Scientist: The target is the DUF2299 domain-containing protein from Methanobrevibacter.

Target sequence: MIDESKIIKWLTDEGLLNKKIQDQNANFHYIINYPQDHMMDLIQPVGKEDMILIGCATEIAEEQKNMISQSSKQIKENFIWAMRFTLNQFLVDFELEHPDNELNRFLITDEIFEDGLTKNELIHTIKRIYKSKLQCLWLIDKTFSSTSIDLNDFDNQ

Starting minibinder sequence: SSEENRRMKAILNFIRYLITVLALREARRAGASQKRIEAYEAKIAGLREWFVKTGSKTEEELDEQMR

A model of the two together, with the target as the first chain:
Amino acid sequence: MIDESKIIKWLTDEGLLNKKIQDQNANFHYIINYPQDHMMDLIQPVGKEDMILIGCATEIAEEQKNMISQSSKQIKENFIWAMRFTLNQFLVDFELEHPDNELNRFLITDEIFEDGLTKNELIHTIKRIYKSKLQCLWLIDKTFSSTSIDLNDFDNQ
Amino acid sequence: SSEENRRMKAILNFIRYLITVLALREARRAGASQKRIEAYEAKIAGLREWFVKTGSKTEEELDEQMR
């Protein structure tokens, strides 16, 4: 029912198509780029022919993992909750891997069902997934690139 | 269902595998530390073991993604 060739045309016309890959669990599996050089997956699972899945996995950089590991228990807990609230606002599905409250990697997914599959919905879903990831990356930078509770800020008041 | 859930988990784990393979390639190209390289290799090994144990993919299928 979903037309694979139509999806390929839309992706190609917008310069998003990277390559097709072999996946025995999928009727088709594509790597797509959005934005340039940023990879996501577009998949139709076997047995779910009325939909497509778009997914984006992110591995936390080792340096940021080290900064997370050195932060306080309260900062770690507050950060995981901030990630949840951030992702939930985008109306995407997500999985956070955070053993001992230390974020390791995360996966963002969303589905488009046949009755909602248009070029506009495809492109907007790709953008929404990327924007949700980007906000998570900003949250990581803001929380762990500097000491968020700066004693100088308190002393100057 | 159990089979539908297992298939979805295999799909999501394959996405995780692909991003880890890409991260390893980029880390090697960029001259990343031995510690970072080994961390990626360990994650890849764990995912490969899961795929083989569950019968979701063969070693040959996984090797096609490693270069």
């Amino acid at each position: 029912m979903i037309d694979e060739s139509k999806i390929i045309k839309w992706l190609t016309d917008e310069g998003l198509l990277n390559k097709k890959i072999q996946d025995q669990n999928a009727n088709f599996h594509y790597i797509i780029n959005y934005p340039q050089d940023h990879m996501m997956d577009l998949i139709q699972p076997v047995g779910k022919e009325d939909m497509i899945l778009i997914g984006c996995a992110t591995e936390i950089a080792e340096e940021q993992k080290n900064m997370i590991s050195q932060s306080s228990k309260q900062i770690k807990e507050n950060f995981i909750w901030a990630m949840r609230f951030t992702l939930n606002q985008f109306l995407v599905d997500f999985e956070l891997e955070h053993p001992d409250n230390e974020l390791n990697r995360f996966l963002i997914t969303d589905e488009i069902f046949e009755d909602g599959l248009t070029k506009n919905e495809l492109i907007h879903t790709i953008k929404r997934i990327y924007k949700s990831k980007l906000q998570c990356l900003w949250l990581i930078d803001k929380t762990f690139s500097s000491t968020s509770i700066d004693l100088n800020d308190f002393d100057n008041q | 269902s159990s089979e539908e859930n297992r298939r979805m988990k295999a799909i999501l784990n394959f996405i995780r595998y692909l991003i880890t393979v890409l991260a390893l390639r980029e880390a090697r190209r960029a001259g990343a530390s031995q510690k970072r390289i080994e961390a990626y290799e360990a994650k890849i090994a764990g995912l490969r073991e899961w795929f083989v144990k569950t019968g979701s993919k063969t070693e040959e299928e996984l090797d096609e993604q490693m270069r």

Colleague: Nothing here is measured; the structures and the effects on binding are all a model's predictions.

Scientist: What does K57Y do? The binder's Lys57 sits in a loop and forms a salt bridge with the target's Asp23.

Colleague: It is expected to help greatly, and this variant becomes the running best. Tyr57 hydrogen-bonds to and rests against the target's Asp23 and Asn25, while binder Glu61 gains a hydrogen bond to the backbone of target Gln24. A ring tipped with a hydroxyl probably suits this polar loop by combining packing with hydrogen bonding.

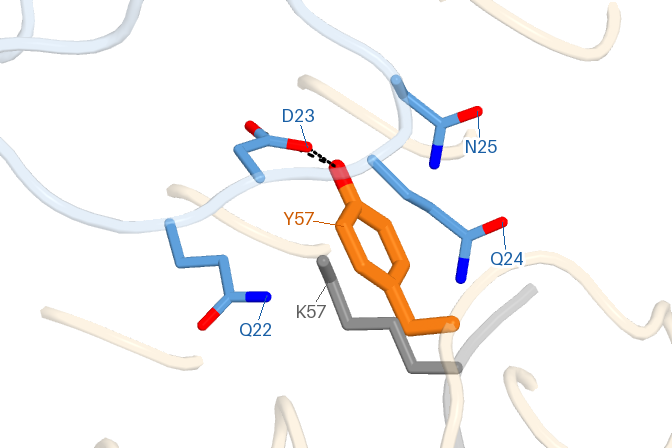
K57Y beside target Asp23, Gln24 and Asn25, with the old side chain gray, the new one orange and target residues blue. These views use one predicted model apiece and draw its polar contacts as dashes; the text goes by what most predictions agree on, which may be fewer bonds.

Scientist: With Tyr57 kept, what about R7Y? Arg7, in helix 1, lies against target Asn25 and Val46, hydrogen-bonding to the former and to the latter's backbone.

Colleague: That is a poorer predicted binder than the running best. Tyr7 holds no lasting contact, perhaps because a rigid ring cannot match arginine's flexible reach and multiple hydrogen-bond donors.

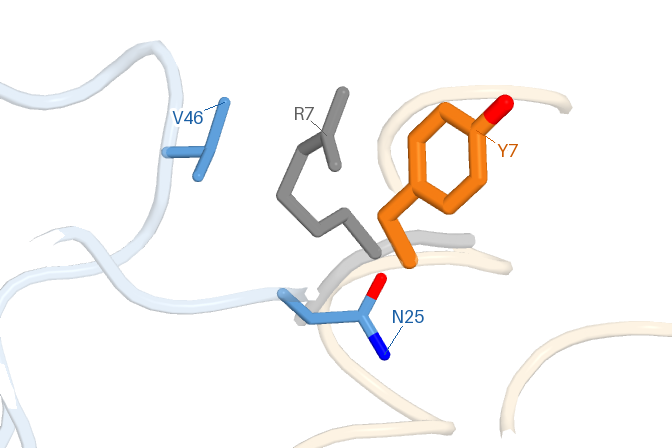
R7Y with target Asn25 and Val46.

Scientist: And I15S with R36S? Ile15 in helix 1 presses against target Asp41 and Ile43, and Arg36 in helix 2 against target Glu62.

Colleague: The pair is predicted to be very damaging. Ser15 hydrogen-bonds to Asp41, Ser36 has no stable partner, and the binder shifts on the target. Losing isoleucine's bulk against the target's strands is a plausible cause, though either mutation could contribute.

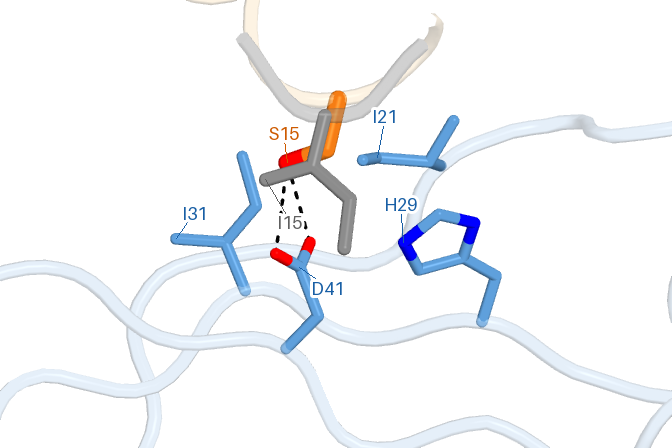
I15S near target Ile31 and Asp41, with the old binder overlaid on the new pose.

Scientist: How about K43R with Y57K? Tyr57 holds target Asp23 and Asn25. Lys43, in helix 2, salt-bridges to target Glu59 and hydrogen-bonds to target Asn104, close to the target's like-charged Lys65.

Colleague: This is expected to be a much weaker binder. Arg43 turns to pair with target Glu97, beside the positive target Arg105, and Lys57 has only its salt bridge to Asp23. Undoing the tyrosine could explain the loss, so arginine's own effect is unclear.

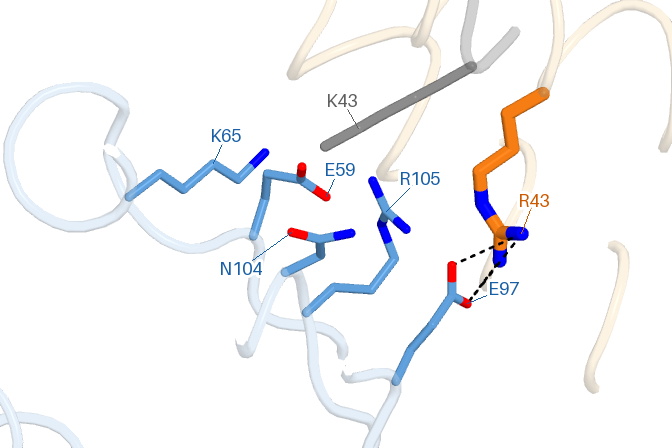
K43R among target Glu59, Lys65, Glu97, Asn104 and Arg105.

Scientist: What happens with E4Q and I11M in helix 1? Glu4 touches target Lys48, and Ile11 nestles against target Asn25, Ile43 and Pro45.

Colleague: Together they are computed to be strongly unfavorable. Both keep their partners, and Met11 adds target Ala26, so the contacts don't explain it. Losing a negative charge near lysine, or having to order a flexible methionine, might matter.

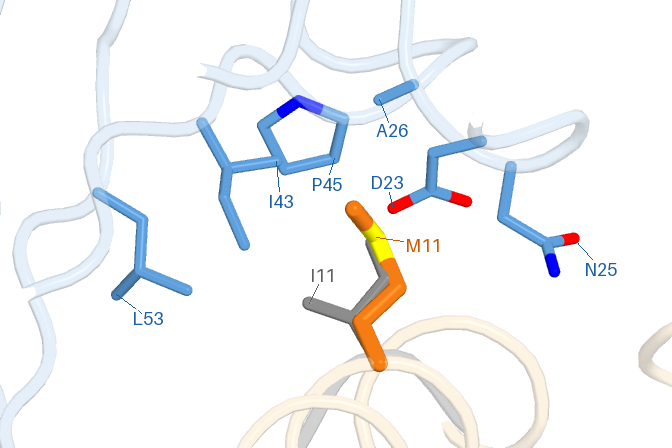
I11M with target Asn25, Ala26, Ile43 and Pro45.

Scientist: And A10L with S33A? Ala10 in helix 1 grazes target Asn25, while the binder's loop residue Ser33 has no consistent contact.

Colleague: They are expected to hurt badly. The model cannot place this variant reliably, so there are no new contacts to interpret. Leucine may crowd the loop around Asn25, but that is a guess.

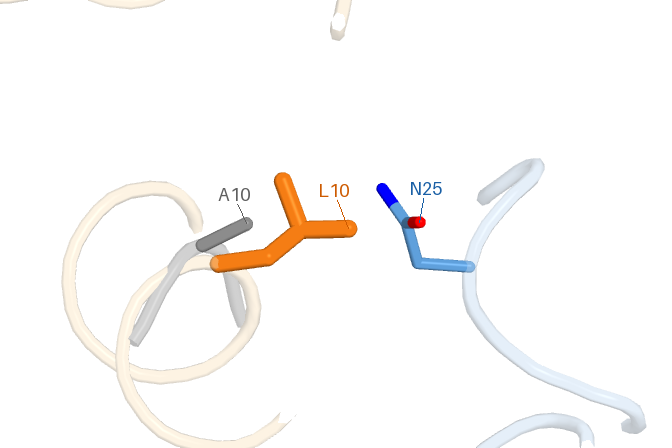
A10L beside target Asn25, with the variant overlaid on the earlier design's pose.

Scientist: What of R16A with L22P, both in helix 1? Arg16 salt-bridges to target Glu95 and lies against target Arg105 despite their shared charge. Leu22 touches target Met39.

Colleague: The combination is predicted to be damaging. Ala16 loses the salt bridge and only brushes Arg105, and Pro22 lets go of Met39. Proline also tends to disrupt helices, so either mutation could be responsible.

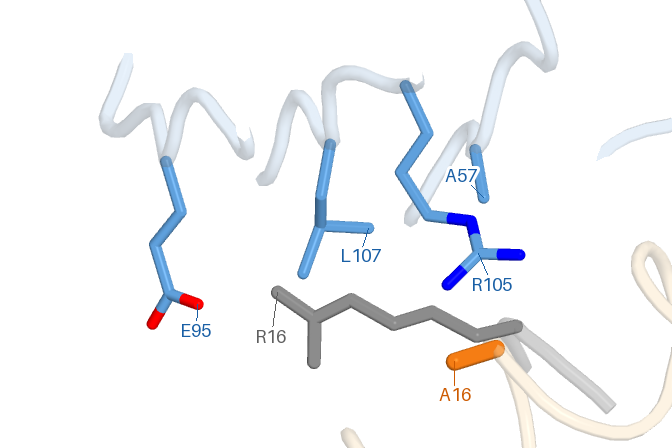
R16A with target Ala57, Glu95, Arg105 and Leu107.

Scientist: Take R7V with S33H. The binder's Arg7 hydrogen-bonds to target Asn25 and Val46, and its Ser33 has no regular partner.

Colleague: That gives a far poorer predicted binder, with no dependable placement on the target. Valine is short and its side chain cannot hydrogen-bond, which fits a need for arginine here, although the histidine may add to the loss.

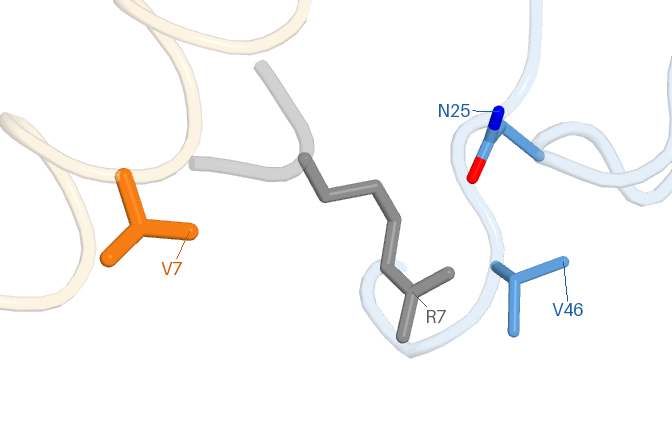
R7V near target Asn25 and Val46, with the variant overlaid on the earlier design's pose.

Scientist: What about I11H with R16E? Ile11 sits against target Asn25, Ile43 and Pro45, and Arg16 pairs with target Glu95 beside target Arg105.

Colleague: They are computed to be highly unfavorable. His11 keeps its neighbors and hydrogen-bonds to the Asn25 backbone. Glu16 salt-bridges to Arg105, but gives up Glu95 and approaches the negative target Glu97. Binder Arg7 also loses part of its hold. The new polar bonds apparently don't repay what is lost.

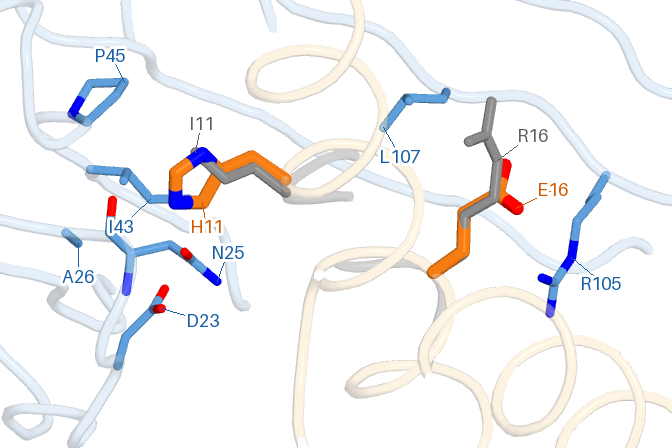
I11H and R16E with target Asn25, Ile43, Pro45 and Arg105.

Scientist: And Y57S alone? The binder's Tyr57 both packs and hydrogen-bonds with target Asp23 and Asn25.

Colleague: It is expected to hurt a great deal, and the model finds no convincing arrangement for the complex. Serine retains a hydroxyl and lysine has length, yet both fall far short, suggesting that tyrosine's ring supplies packing and positions its hydroxyl.

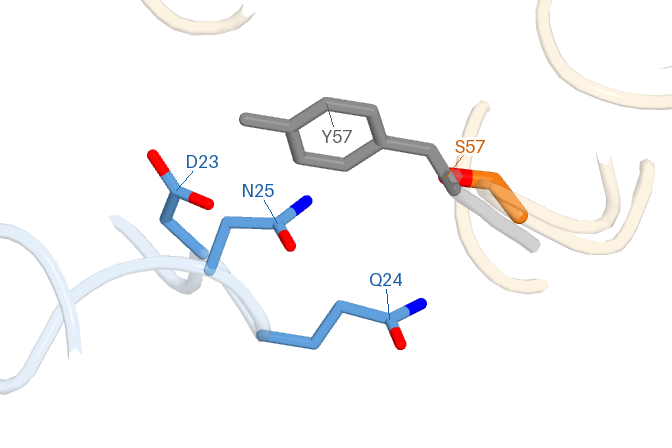
Y57S near target Asp23, Gln24 and Asn25, with the variant overlaid on the earlier design's pose.

Scientist: How do I11R and I15F fare? Both isoleucines touch target Ile43, with Ile11 also meeting target Asn25 and Pro45, and Ile15 target Asp41.

Colleague: The variant is expected to be a far weaker binder, and its position on the target is uncertain. A long charged chain and a bulky ring may fit poorly where compact hydrophobic residues sit, but their effects can't be separated.

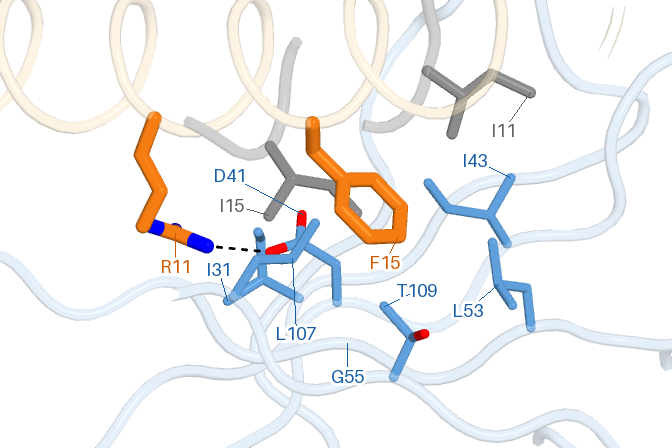
I11R and I15F with target Ile31, Asp41, Ile43 and Leu53.

Scientist: What does Q65V do? Gln65, in helix 3, only skims target Ile21 and Gln22.

Colleague: It is predicted to be tolerated, with essentially no change, so the running best keeps glutamine. Val65 makes no persistent contact, and this peripheral position probably contributes little either way.

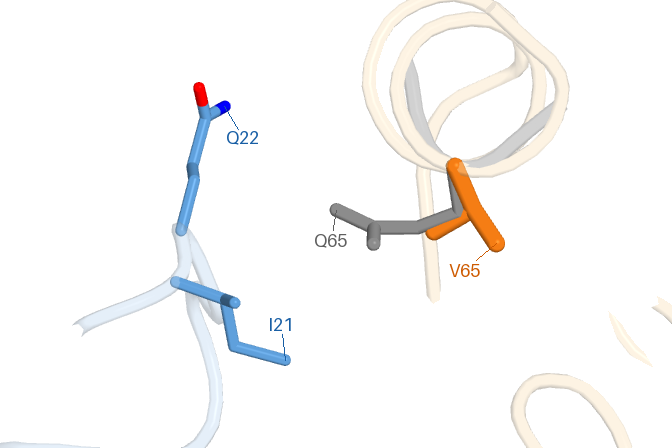
Q65V with target Ile21 and Gln22.

Scientist: And A10L with L12K? In helix 1, Ala10 lightly touches target Asn25, and Leu12 leans on target Leu107.

Colleague: This pair is predicted to be severely damaging, and no trustworthy complex emerges. Lysine would put a charge against a hydrophobic strand residue. However, both variants containing A10L fare badly, so that mutation is also suspect.

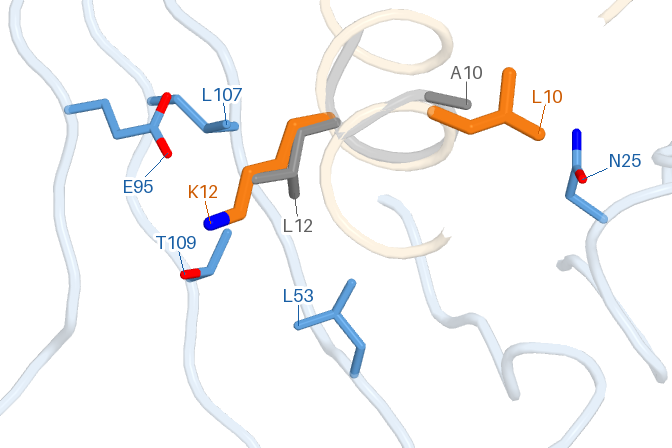
A10L and L12K near target Asn25 and Leu107, with the variant overlaid on the earlier design's pose.

Scientist: What about R7A by itself? That is the binder arginine that hydrogen-bonds to target Asn25 and the backbone of target Val46.

Colleague: It is computed to be unfavorable. Ala7 scarcely reaches either residue. Since small alanine and large tyrosine both fall short, arginine's hydrogen bonds probably matter more than bulk alone.

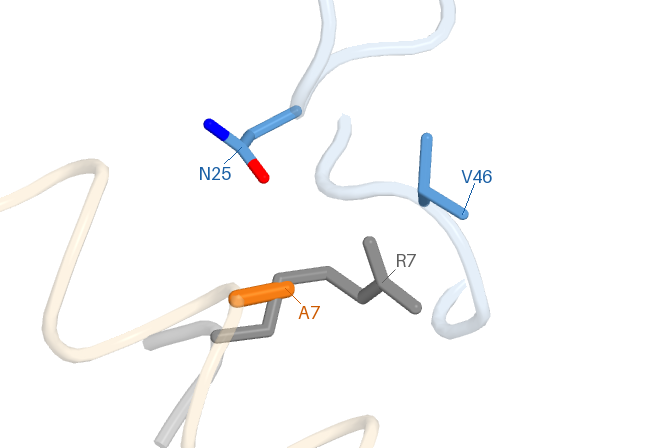
R7A with target Asn25 and Val46.

Scientist: How about A39S with A42K, in helix 2? Ala39 just brushes target Glu62, and Ala42 has no stable contact.

Colleague: They are predicted to be advantageous, and both join Tyr57 in the running best. Ser39 hydrogen-bonds to Glu62, while Lys42 finds no steady partner. The hydroxyl is the visible explanation, but lysine's charge could also suit this acidic target.

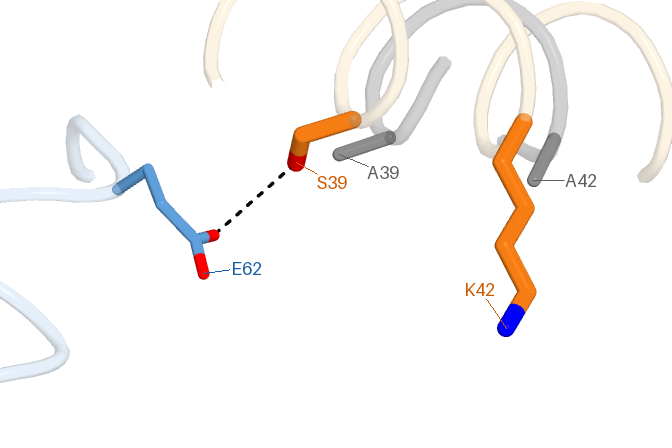
A39S and A42K with target Glu62.

Scientist: On that design, what do I19G and L22H do? Both helix 1 residues touch target Met39, and Ile19 also meets target Ala57.

Colleague: The variant is a better predicted binder and becomes the running best. Gly19 has no sustained contact, and His22 stays against Met39. The binder's Ile15, Arg16 and Thr20 gain packing against the target's Gly55, Ala57 and Glu59, respectively. Glycine usually costs helix stability, but removing bulk may let this helix settle closer. Neither mutation appears alone, so the credit can't be assigned.

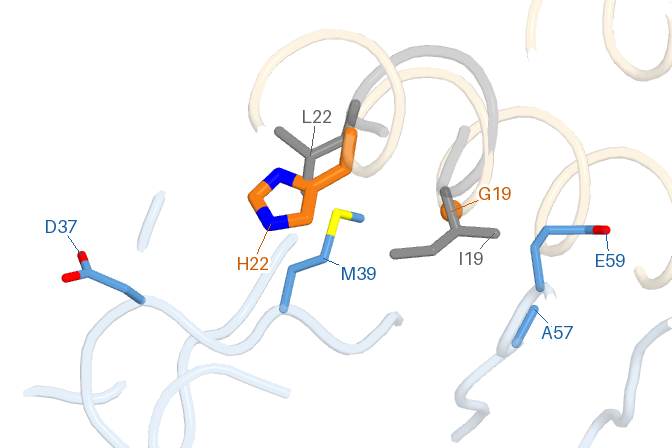
I19G and L22H with target Asp37, Met39, Ala57 and Glu59.

Scientist: Which design is best overall?

Colleague: The one carrying I19G, L22H, A39S, A42K and K57Y. It is expected to be a much stronger binder than the start, and its interface is modelled with confidence.

Final sequence: SSEENRRMKAILNFIRYLGTVHALREARRAGASQKRIESYEKKIAGLREWFVKTGSYTEEELDEQMR

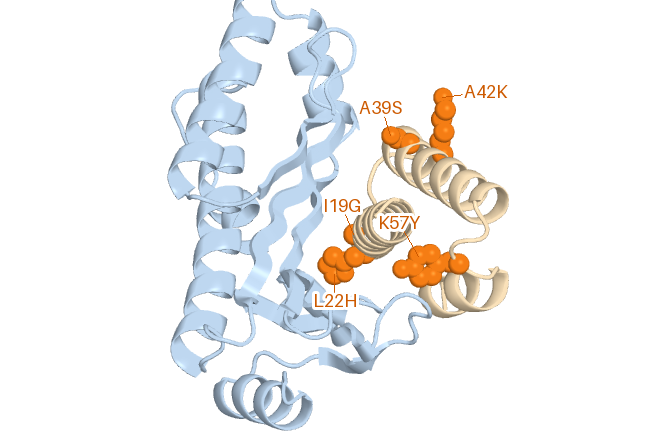
The final complex, with the target pale blue, the binder pale orange and side chains that differ from the start as orange spheres.

Scientist: So what does this target want from a binder?

Colleague: The predictions most clearly favor tyrosine at binder position 57, packing and hydrogen-bonding with target Asp23 and Asn25, and arginine at position 7, reaching target Asn25 and Val46. Single mutations support both.

The other preferences rest on paired mutations and are less certain. Along binder helix 1, the predictions favor aliphatic Ile11, Leu12 and Ile15 against the target's Ile43, Pro45 and Leu107, with binder Arg16 pairing with target Glu95. They also favor a small residue at binder position 10, and Gly19 together with His22. Helix 2 faces acidic residues and does best with polar or positive side chains: Lys43 at target Glu59, and Ser39, accompanied by Lys42, at target Glu62.

They disfavor replacing the binder's Tyr57 or Arg7, putting polar or charged residues at positions 11, 12 and 15, and probably placing proline in helix 1. An added hydrogen bond or salt bridge is not enough for a predicted gain when the surrounding fit suffers.